An arginine lies on a strand of the target, a Dabb family protein from Mycobacteriales, bringing a positive charge to a site rich in aromatic and aliphatic side chains. The binder is a nanobody that meets this site with all three of its loops, CDR1, CDR2 and CDR3.

Target sequence: TSHTPPPARHQGAPSPAGYAEPARIYRALLVAVDPRTDPAQVATFESETAAMPDYIHTIGASQLSRDDSGSGWTHVWEQEFTDLDGLTGPYMTHPYHWAHIDRWFDPERGSKIVTRLCHSFGALAWPVLPAT

Starting nanobody: QVQLQESGGGLVQAGGSLRLSCAASGSTFLILAMGWYRQAPGKEREFVAGINRGGRTKYADSVKGRFTISRDNDTVYLQMNSLKPEDTAVYYCAAGYSDFGFPSGFLDYWGQGTQVTVSS

Here is the predicted structure of the unmutated complex.
């Protein structure tokens, strides 16, 4: 249940079509990219991450934003999936995820730039991110 | 608070087998990654094996072909065959909410460990 704001329940208003809207899975990741990283590498990370829904169709929405608040985190990555199976199945096993996303996080790869990661989940009654 | 409880450690002769188990409880979020690390006396903790919720596995080179990781929801297992004295260590279960947990160390929770001792 969910999210700023997390509408776990509709107060008195009926859903369209006479039944509850499907729940969505919302996930937010706080990402810290090493500040010494070449800006061209950061741009590539951002571009490859933004393209993920083009390959993994169970992603209903995805947004990667820079955080310049001074918090120590550099990016906020938000995703929505239409159901849990879409996250735990096709998303988790997709070759694009391994080839183009994991490489920025994996210490066994020379391309690792992410030094800290924190995340949370929620359920949404309604989409909150722009559709991809 | 997530709690991880390991079991199945013990003393075994070289060439023998053990099966480790780890159950996670108390999570309010979906656990995406579970795995095993180990630490021998005087050495740094090292990755052994990991499995994500989608079934993708990863193994340290030193255990490939001998160890098999598997998972049933929030319980993870490590089947350890053809054990060698150099496998002697405390084995730690770890779990996290990241799809990037192996061997990255982006794991949020750690068990207290179970001793595995392989005699020659």
């Amino acid at each position: 249940t969910s999210h700023t704001p997390p509408p776990a329940r509709h107060q008195g208003a009926p859903s369209p079509a006479g039944y509850a809207e499907p729940a969505r899975i919302y996930r937010a990741l706080l990402v810290a990219v090493d500040p010494r990283t070449d800006p061209a590498q950061v741009a590539t990370f951002e571009s490859e991450t933004a393209a993920m829904p083009d390959y993994i169709h169970t992603i209903g929405a995805s947004q990667l934003s820079r955080d310049d608040s001074g918090s120590g985190w550099t990016h906020v990555w938000e995703q929505e999936f239409t159901d849990l199976d879409g996250l735990t199945g096709p998303y988790m096993t997709h070759p694009y995820h391994w080839a183009h996303i994991d490489r920025w996080f994996d210490p066994e790869r020379g391309s690792k730039i992410v030094t800290r990661l924190c995340h949370s989940f929620g359920a949404l009654a309604w989409p909150v991110l722009p559709a991809t | 608070q997530v709690q991880l409880q390991e079991s199945g450690g013990g003393l075994v002769q070289a060439g023998g087998s053990l099966r480790l188990s780890c159950a996670a409880s108390g999570s309010t979020f979906l656990i995406l990654a579970m795995g095993w690390y180990r630490q021998a006396p005087g050495k740094e903790r090292e990755f052994v094996a990991g499995i994500n919720r989608g079934g993708r596995t990863k193994y340290a080179d030193s255990v490939k072909g001998r160890f098999t990781i598997s998972r049933d929801n929030d319980t993870v297992y490590l089947q350890m065959n053809s054990l060698k004295p150099e496998d002697t260590a405390v084995y730690y279960c770890a779990a996290g909410y990241s799809d990037f947990g192996f061997p990255s160390g982006f794991l949020d929770y750690w068990g207290q460990g179970t001793q595995v001792t392989v005699s020659s």

Every structure and effect described here is a computed prediction, not a measurement. Numbering runs sequentially along each chain rather than following an antibody scheme, and residues are the binder's unless marked as the target's. Each mutant is made from, and compared with, the best design so far, called the incumbent.

## Mutant 1

Leu32Val/Asp99Asn/Phe106Asn is expected to weaken binding greatly. In the incumbent, Leu32 of CDR1 touches target Met92. In CDR3, Asp99 forms a salt bridge with target Arg27 and hydrogen bonds to target Tyr91 and His97, while Phe106 lies against target Phe105 and the stretch from Val114 to Leu117. The mutant cannot be placed reliably. Losing a charge and a ring plausibly hurts, but the mutations cannot be judged separately.

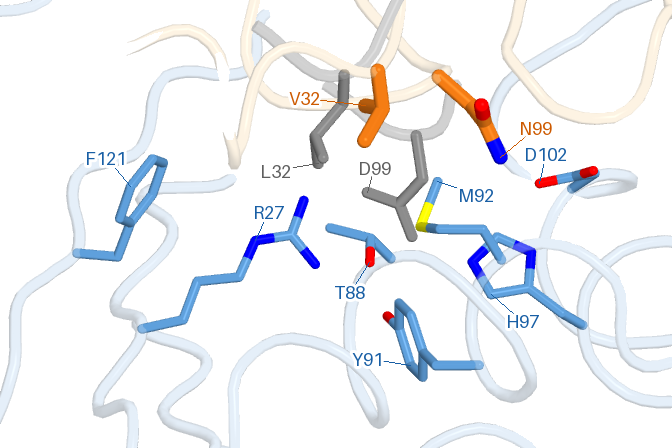
Asp99Asn and Leu32Val near target Arg27, Tyr91, Met92 and His97, with old side chains gray, new ones orange and target residues blue. These views use one predicted model apiece and draw its polar contacts as dashes; the text follows the consensus of the predictions, so the two can differ.

## Mutant 2

For Phe29Ile/Leu32Val/Ser104Met, predicted binding deteriorates relative to the incumbent. The original residues rest against target Phe121, Met92 and Pro107, respectively. Smaller CDR1 side chains may fall short of their partners, although there is no dependable pose to confirm it.

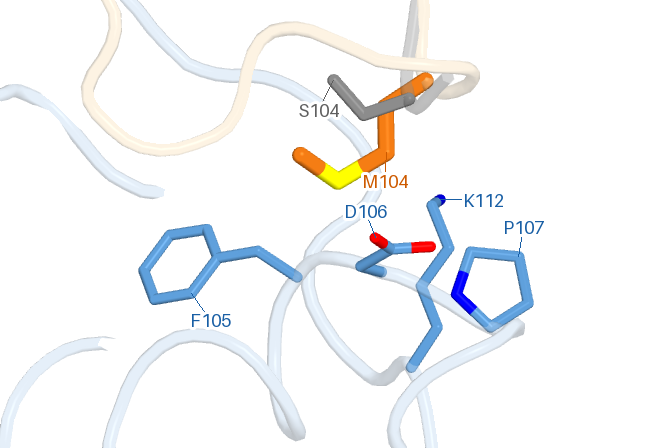
Ser104Met with target Phe105, Asp106, Pro107 and Lys112.

## Mutant 3

The takeaway for Arg53His is that modelled binding holds about steady. Either side chain at this CDR2 position touches target Thr88. Elsewhere, Tyr97 gains a backbone hydrogen bond to target Arg27, while Asn52 leaves target Met92 and Arg56 leaves target Trp98 and Asp102. These changes may offset each other, and the incumbent stays.

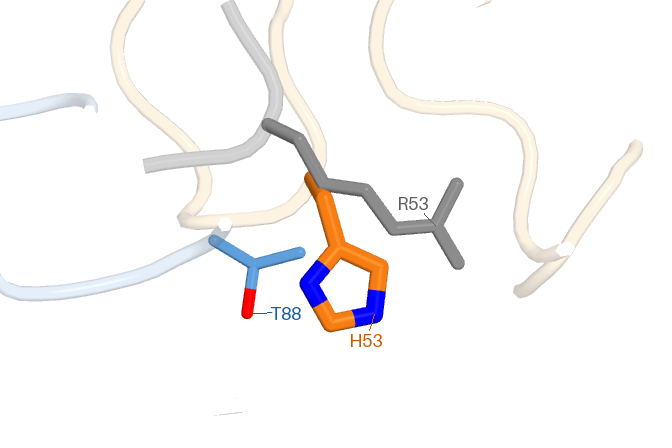
Arg53His beside target Thr88.

## Mutant 4

In this model, Leu32Tyr/Lys58Asn/Asp99Tyr appears to leave the nanobody far worse at binding. The mutations remove the charges that pair Lys58 of CDR2 with target Asp106 and Glu108, and Asp99 with target Arg27. They also put rings at positions that touched target Met92. No trustworthy pose emerges, so lost salt bridges and crowding both remain possible causes.

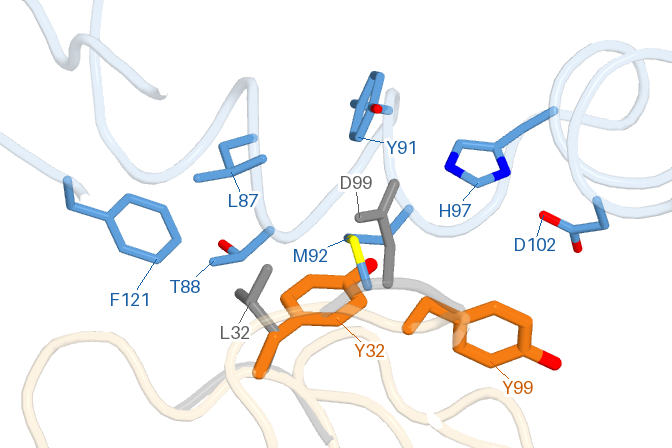
Asp99Tyr and Leu32Tyr laid onto the earlier design's pose, with target Tyr91, Met92 and His97.

## Mutant 5

Tyr97Phe is expected to leave binding essentially unchanged. This CDR3 residue keeps its packing and backbone hydrogen bond with target His119, and adds contact with target Phe121. A backbone bond needs no side-chain hydroxyl, which may explain the tolerance. The mutation is not kept.

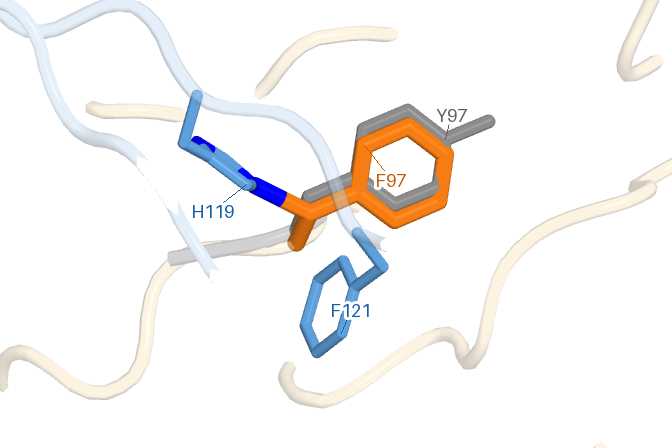
Tyr97Phe with target His119 and Phe121.

## Mutant 6

With Phe29Tyr, computed binding improves over the incumbent. The CDR1 ring trades target Phe121 for target Leu84, and Ser104 loosens its contact with target Pro107. The hydroxyl makes the ring more polar and may favor another placement, but the contacts do not clearly explain the gain. Tyr29 is carried forward.

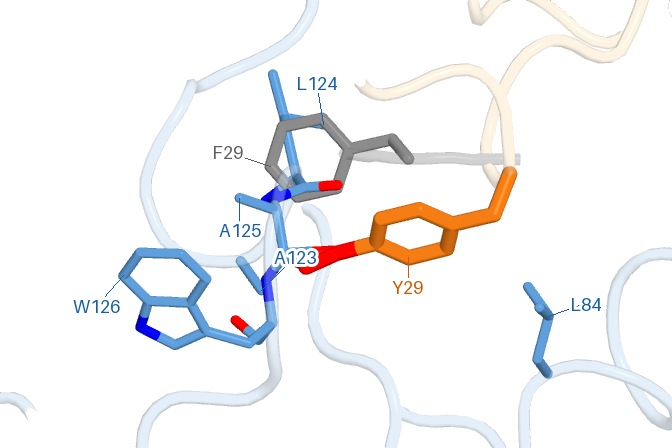
Phe29Tyr near target Leu84, Ala123 and Trp126, with the old binder laid onto the new pose.

## Mutant 7

For Tyr29Phe/Ser98Gly/Ser104Glu, the upshot is weaker predicted binding. The pose shifts: residue 29 moves from target Leu84 to target Ala8 and Phe121, and Phe106 loses target Thr115. In CDR3, Gly98 only grazes target His119, much as serine did, and Glu104 finds no lasting partner. The reversion at 29 probably contributes, though glycine's flexibility or the new charge could also matter.

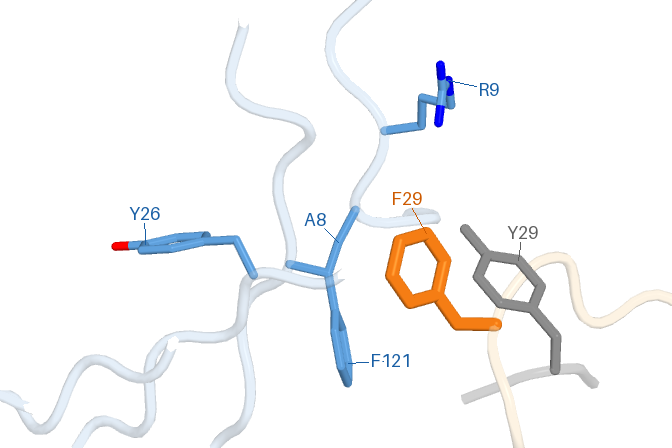
Tyr29Phe near target Ala8 and Phe121, with the old binder laid onto the new pose.

## Mutant 8

As modelled, Leu30Tyr makes the nanobody a poorer binder. Leu30 of CDR1 only brushes target Ile25, Leu84 and Leu87. Tyrosine settles against target Ile25 and Phe121, but Pro103 in CDR3 loses target Pro107. The rigid ring may win local contact at the expense of fit elsewhere.

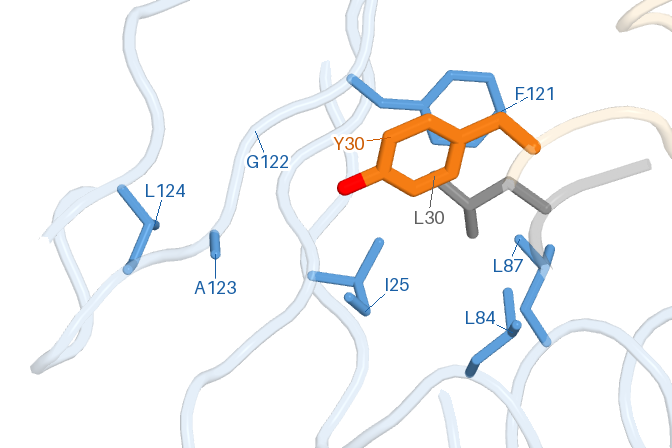
Leu30Tyr among target Ile25, Leu84, Leu87 and Phe121.

## Mutant 9

Leu30Met is expected to strengthen binding. Where leucine made glancing contact, methionine nestles against target Ile25, Arg27, Leu87 and Phe121, and Tyr29 also gains target Phe121. A flexible, unbranched chain seems to follow this largely nonpolar surface better than leucine or tyrosine. Met30 joins the incumbent.

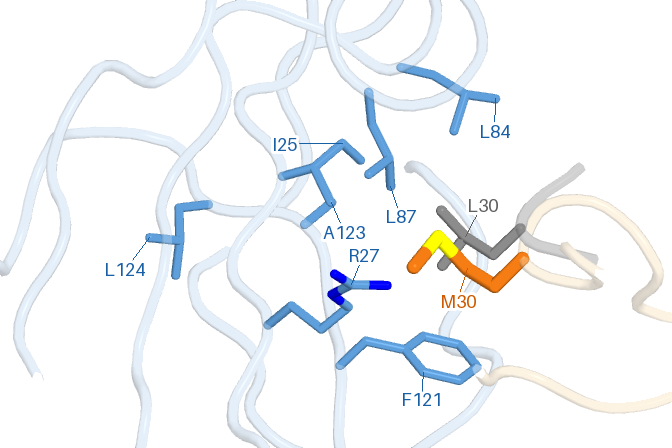
Leu30Met among target Ile25, Arg27, Leu87 and Phe121.

## Mutant 10

For Asp99Phe, predicted binding falls far below the incumbent's. Phenylalanine can neither pair with target Arg27 nor reproduce the hydrogen bonds to target Tyr91 and His97, and no reliable pose is found. This single mutation suggests that the spot needs a carboxylate, in keeping with the earlier mutants carrying asparagine or tyrosine there.

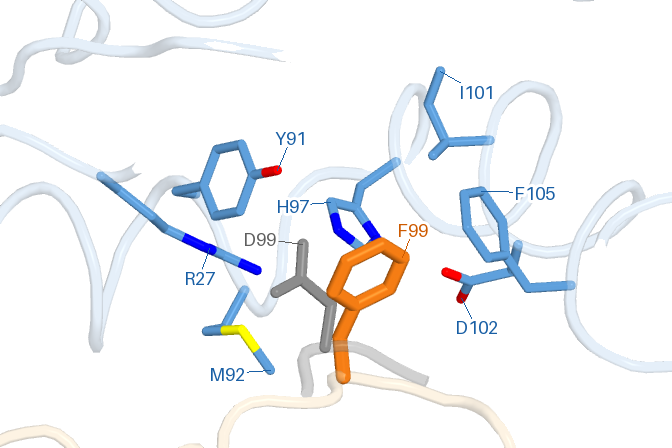
Asp99Phe with target Arg27, Tyr91, Met92 and His97.

## Mutant 11

The takeaway for Ser98Tyr is a large loss of modelled binding. Serine skims target Leu117 and His119, whereas tyrosine presses against that leucine. Elsewhere, Phe100 gains target Leu29, but Lys58 loses its salt bridge to target Asp106, Pro103 loses target Glu108, and Phe106 loses target Phe105. The added bulk may disturb how CDR3 is seated.

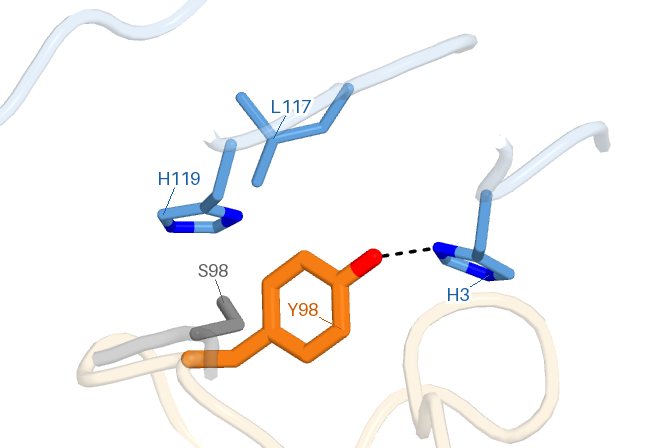
Ser98Tyr with target His3, Leu117 and His119.

## Mutant 12

In this model, Lys58Arg/Pro103Asp/Phe106Trp appears to make a better binder. Arg58 keeps the salt bridge to target Asp106 and touches target Glu108, while Asp103 gives up most of proline's packing. Trp106 still covers target Val114 to Leu117, reaches target Lys112 and hydrogen bonds to the backbone of target Phe105. The indole offers a donor that phenylalanine lacks, an appealing explanation that no mutant isolates. All three mutations are kept.

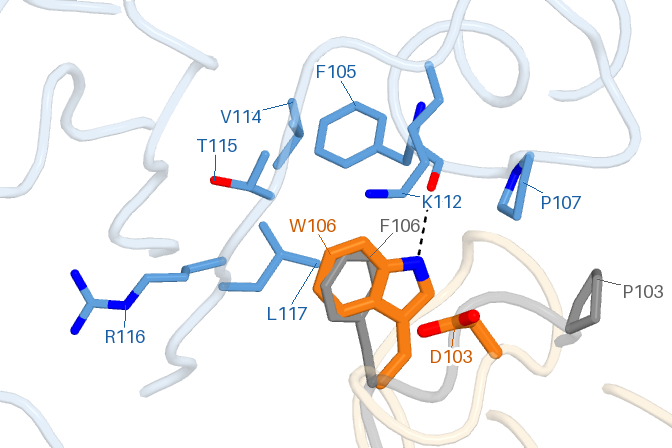
Phe106Trp and Pro103Asp with target Phe105, Pro107, Lys112 and Val114 to Leu117.

## Mutant 13

Asn52Asp/Gly105Asp/Leu107Phe is predicted to strengthen binding. Asp105 in CDR3 forms a salt bridge with target Lys112, where glycine had no stable partner. Residue 52 stays against target Met92, and residue 107 makes no lasting contact in either form. Arg56 also gains a salt bridge to target Asp102, and Ser98 a hydrogen bond to target His119. Better polar pairing is a likely cause, though the credit belongs to the set, which is carried forward.

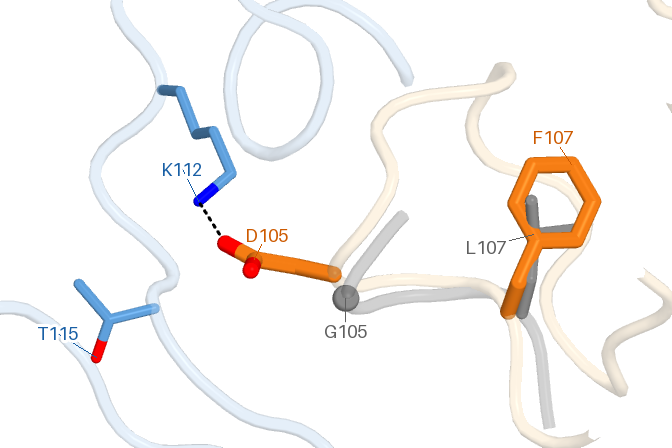
Gly105Asp and Leu107Phe with target Lys112 and Thr115.

## Mutant 14

With Arg58Phe/Tyr97Arg/Phe100Asn, computed binding deteriorates sharply. In the incumbent, Phe100 of CDR3 sits among target Leu29, Trp77, His97, Ile101, Phe105 and Leu117, Tyr97 rests on target His119 and Phe121, and Arg58 pairs with target Asp106. The mutant docks differently, with Phe58 on target Pro16, Asn100 scarcely reaching that proline, and Arg97 hydrogen bonded to the backbone of target Thr88. Asparagine probably suits the hydrophobic cluster poorly, but any of the mutations could contribute.

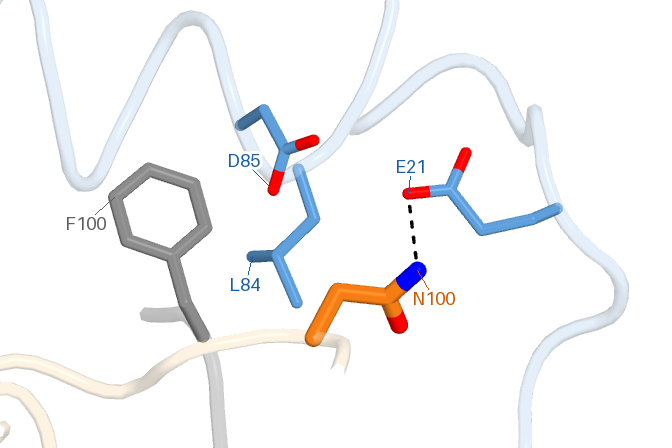
Phe100Asn near target Glu21, Leu84 and Asp85, with the old binder laid onto the new pose.

## Mutant 15

For Ser98Arg, the upshot is much weaker predicted binding. Like serine, arginine hydrogen bonds to target His119, and it adds packing there and on target Leu117, plus a bond to that leucine's backbone. However, Leu32 loses target Leu87, Phe100 loses target His97, and Trp106 loses target Thr115. As with tyrosine, a larger residue seems to gain contacts while unsettling others.

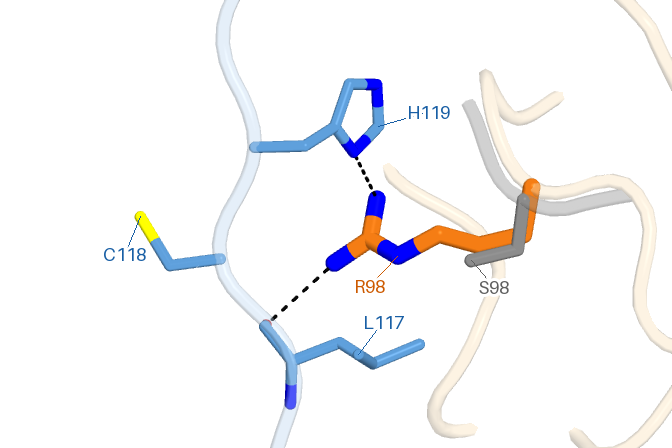
Ser98Arg with target Leu117, Cys118 and His119.

## Mutant 16

As modelled, Gly54Lys/Arg56Lys/Ser98Val leaves the nanobody far worse at binding. In CDR2, Lys54 lies against target Thr88, Gly89 and Thr93, where glycine made little contact, while Lys56 gives up target Trp98 and the salt bridge to target Asp102 and sits near the like charge of target Arg109. Val98 touches target Leu117 and His119 but lacks serine's hydrogen bond. Repulsion and lost polar bonds are plausible causes that cannot be separated.

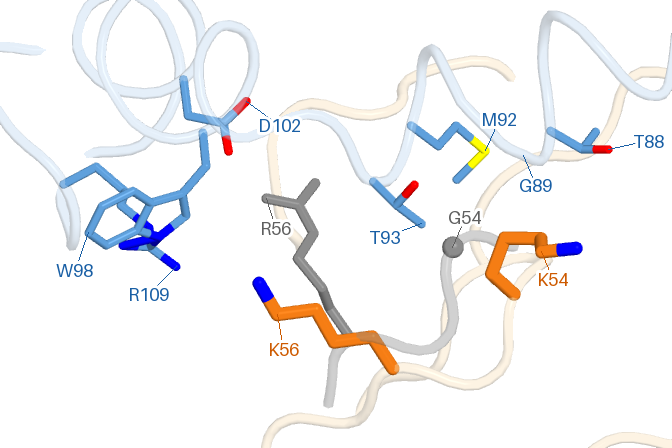
Gly54Lys and Arg56Lys with target Thr88, Thr93, Trp98, Asp102 and Arg109.

## The design and its site

The best design overall is mutant 13, which carries Phe29Tyr/Leu30Met/Asn52Asp/Lys58Arg/Pro103Asp/Gly105Asp/Phe106Trp/Leu107Phe. It is predicted to bind far better than the starting nanobody, through a confidently modelled interface.

Final sequence: QVQLQESGGGLVQAGGSLRLSCAASGSTYMILAMGWYRQAPGKEREFVAGIDRGGRTRYADSVKGRFTISRDNDTVYLQMNSLKPEDTAVYYCAAGYSDFGFDSDWFDYWGQGTQVTVSS

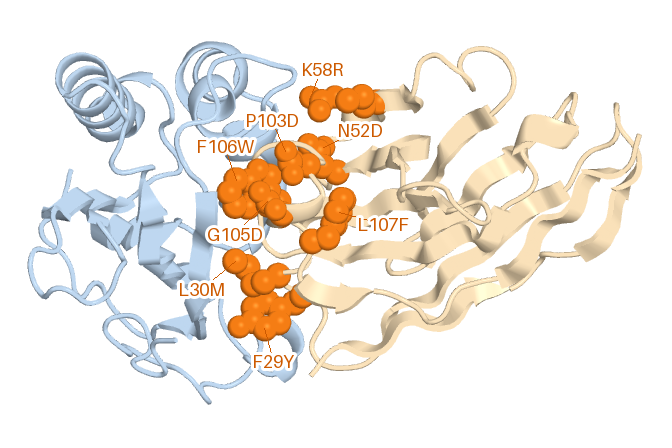
The whole final complex, with the target pale blue, the binder pale orange and side chains that differ from the start as orange spheres.

The predictions favor an interface built around CDR3. Aspartate at 99 answers target Arg27, Tyr91 and His97, phenylalanine at 100 fills the hydrophobic cluster around target Trp77, and a large aromatic at 106 covers target Val114 to Leu117. Position 97 accepts tyrosine or phenylalanine, while 98 does best as a small, polar serine. In CDR1, the predictions favor tyrosine at 29 and flexible methionine at 30, both against target Phe121.

Complementary charges complete the modelled interface, although the evidence comes from combined mutations: arginines at 56 and 58 face target Asp102 and Asp106, and aspartate at 105 faces target Lys112. The predictions argue against removing the carboxylate at 99, enlarging residue 98 or placing tyrosine at 30, and, less directly, against small polar residues at 100 and 106. Extra contact at one position is a poor guide when it costs contacts elsewhere.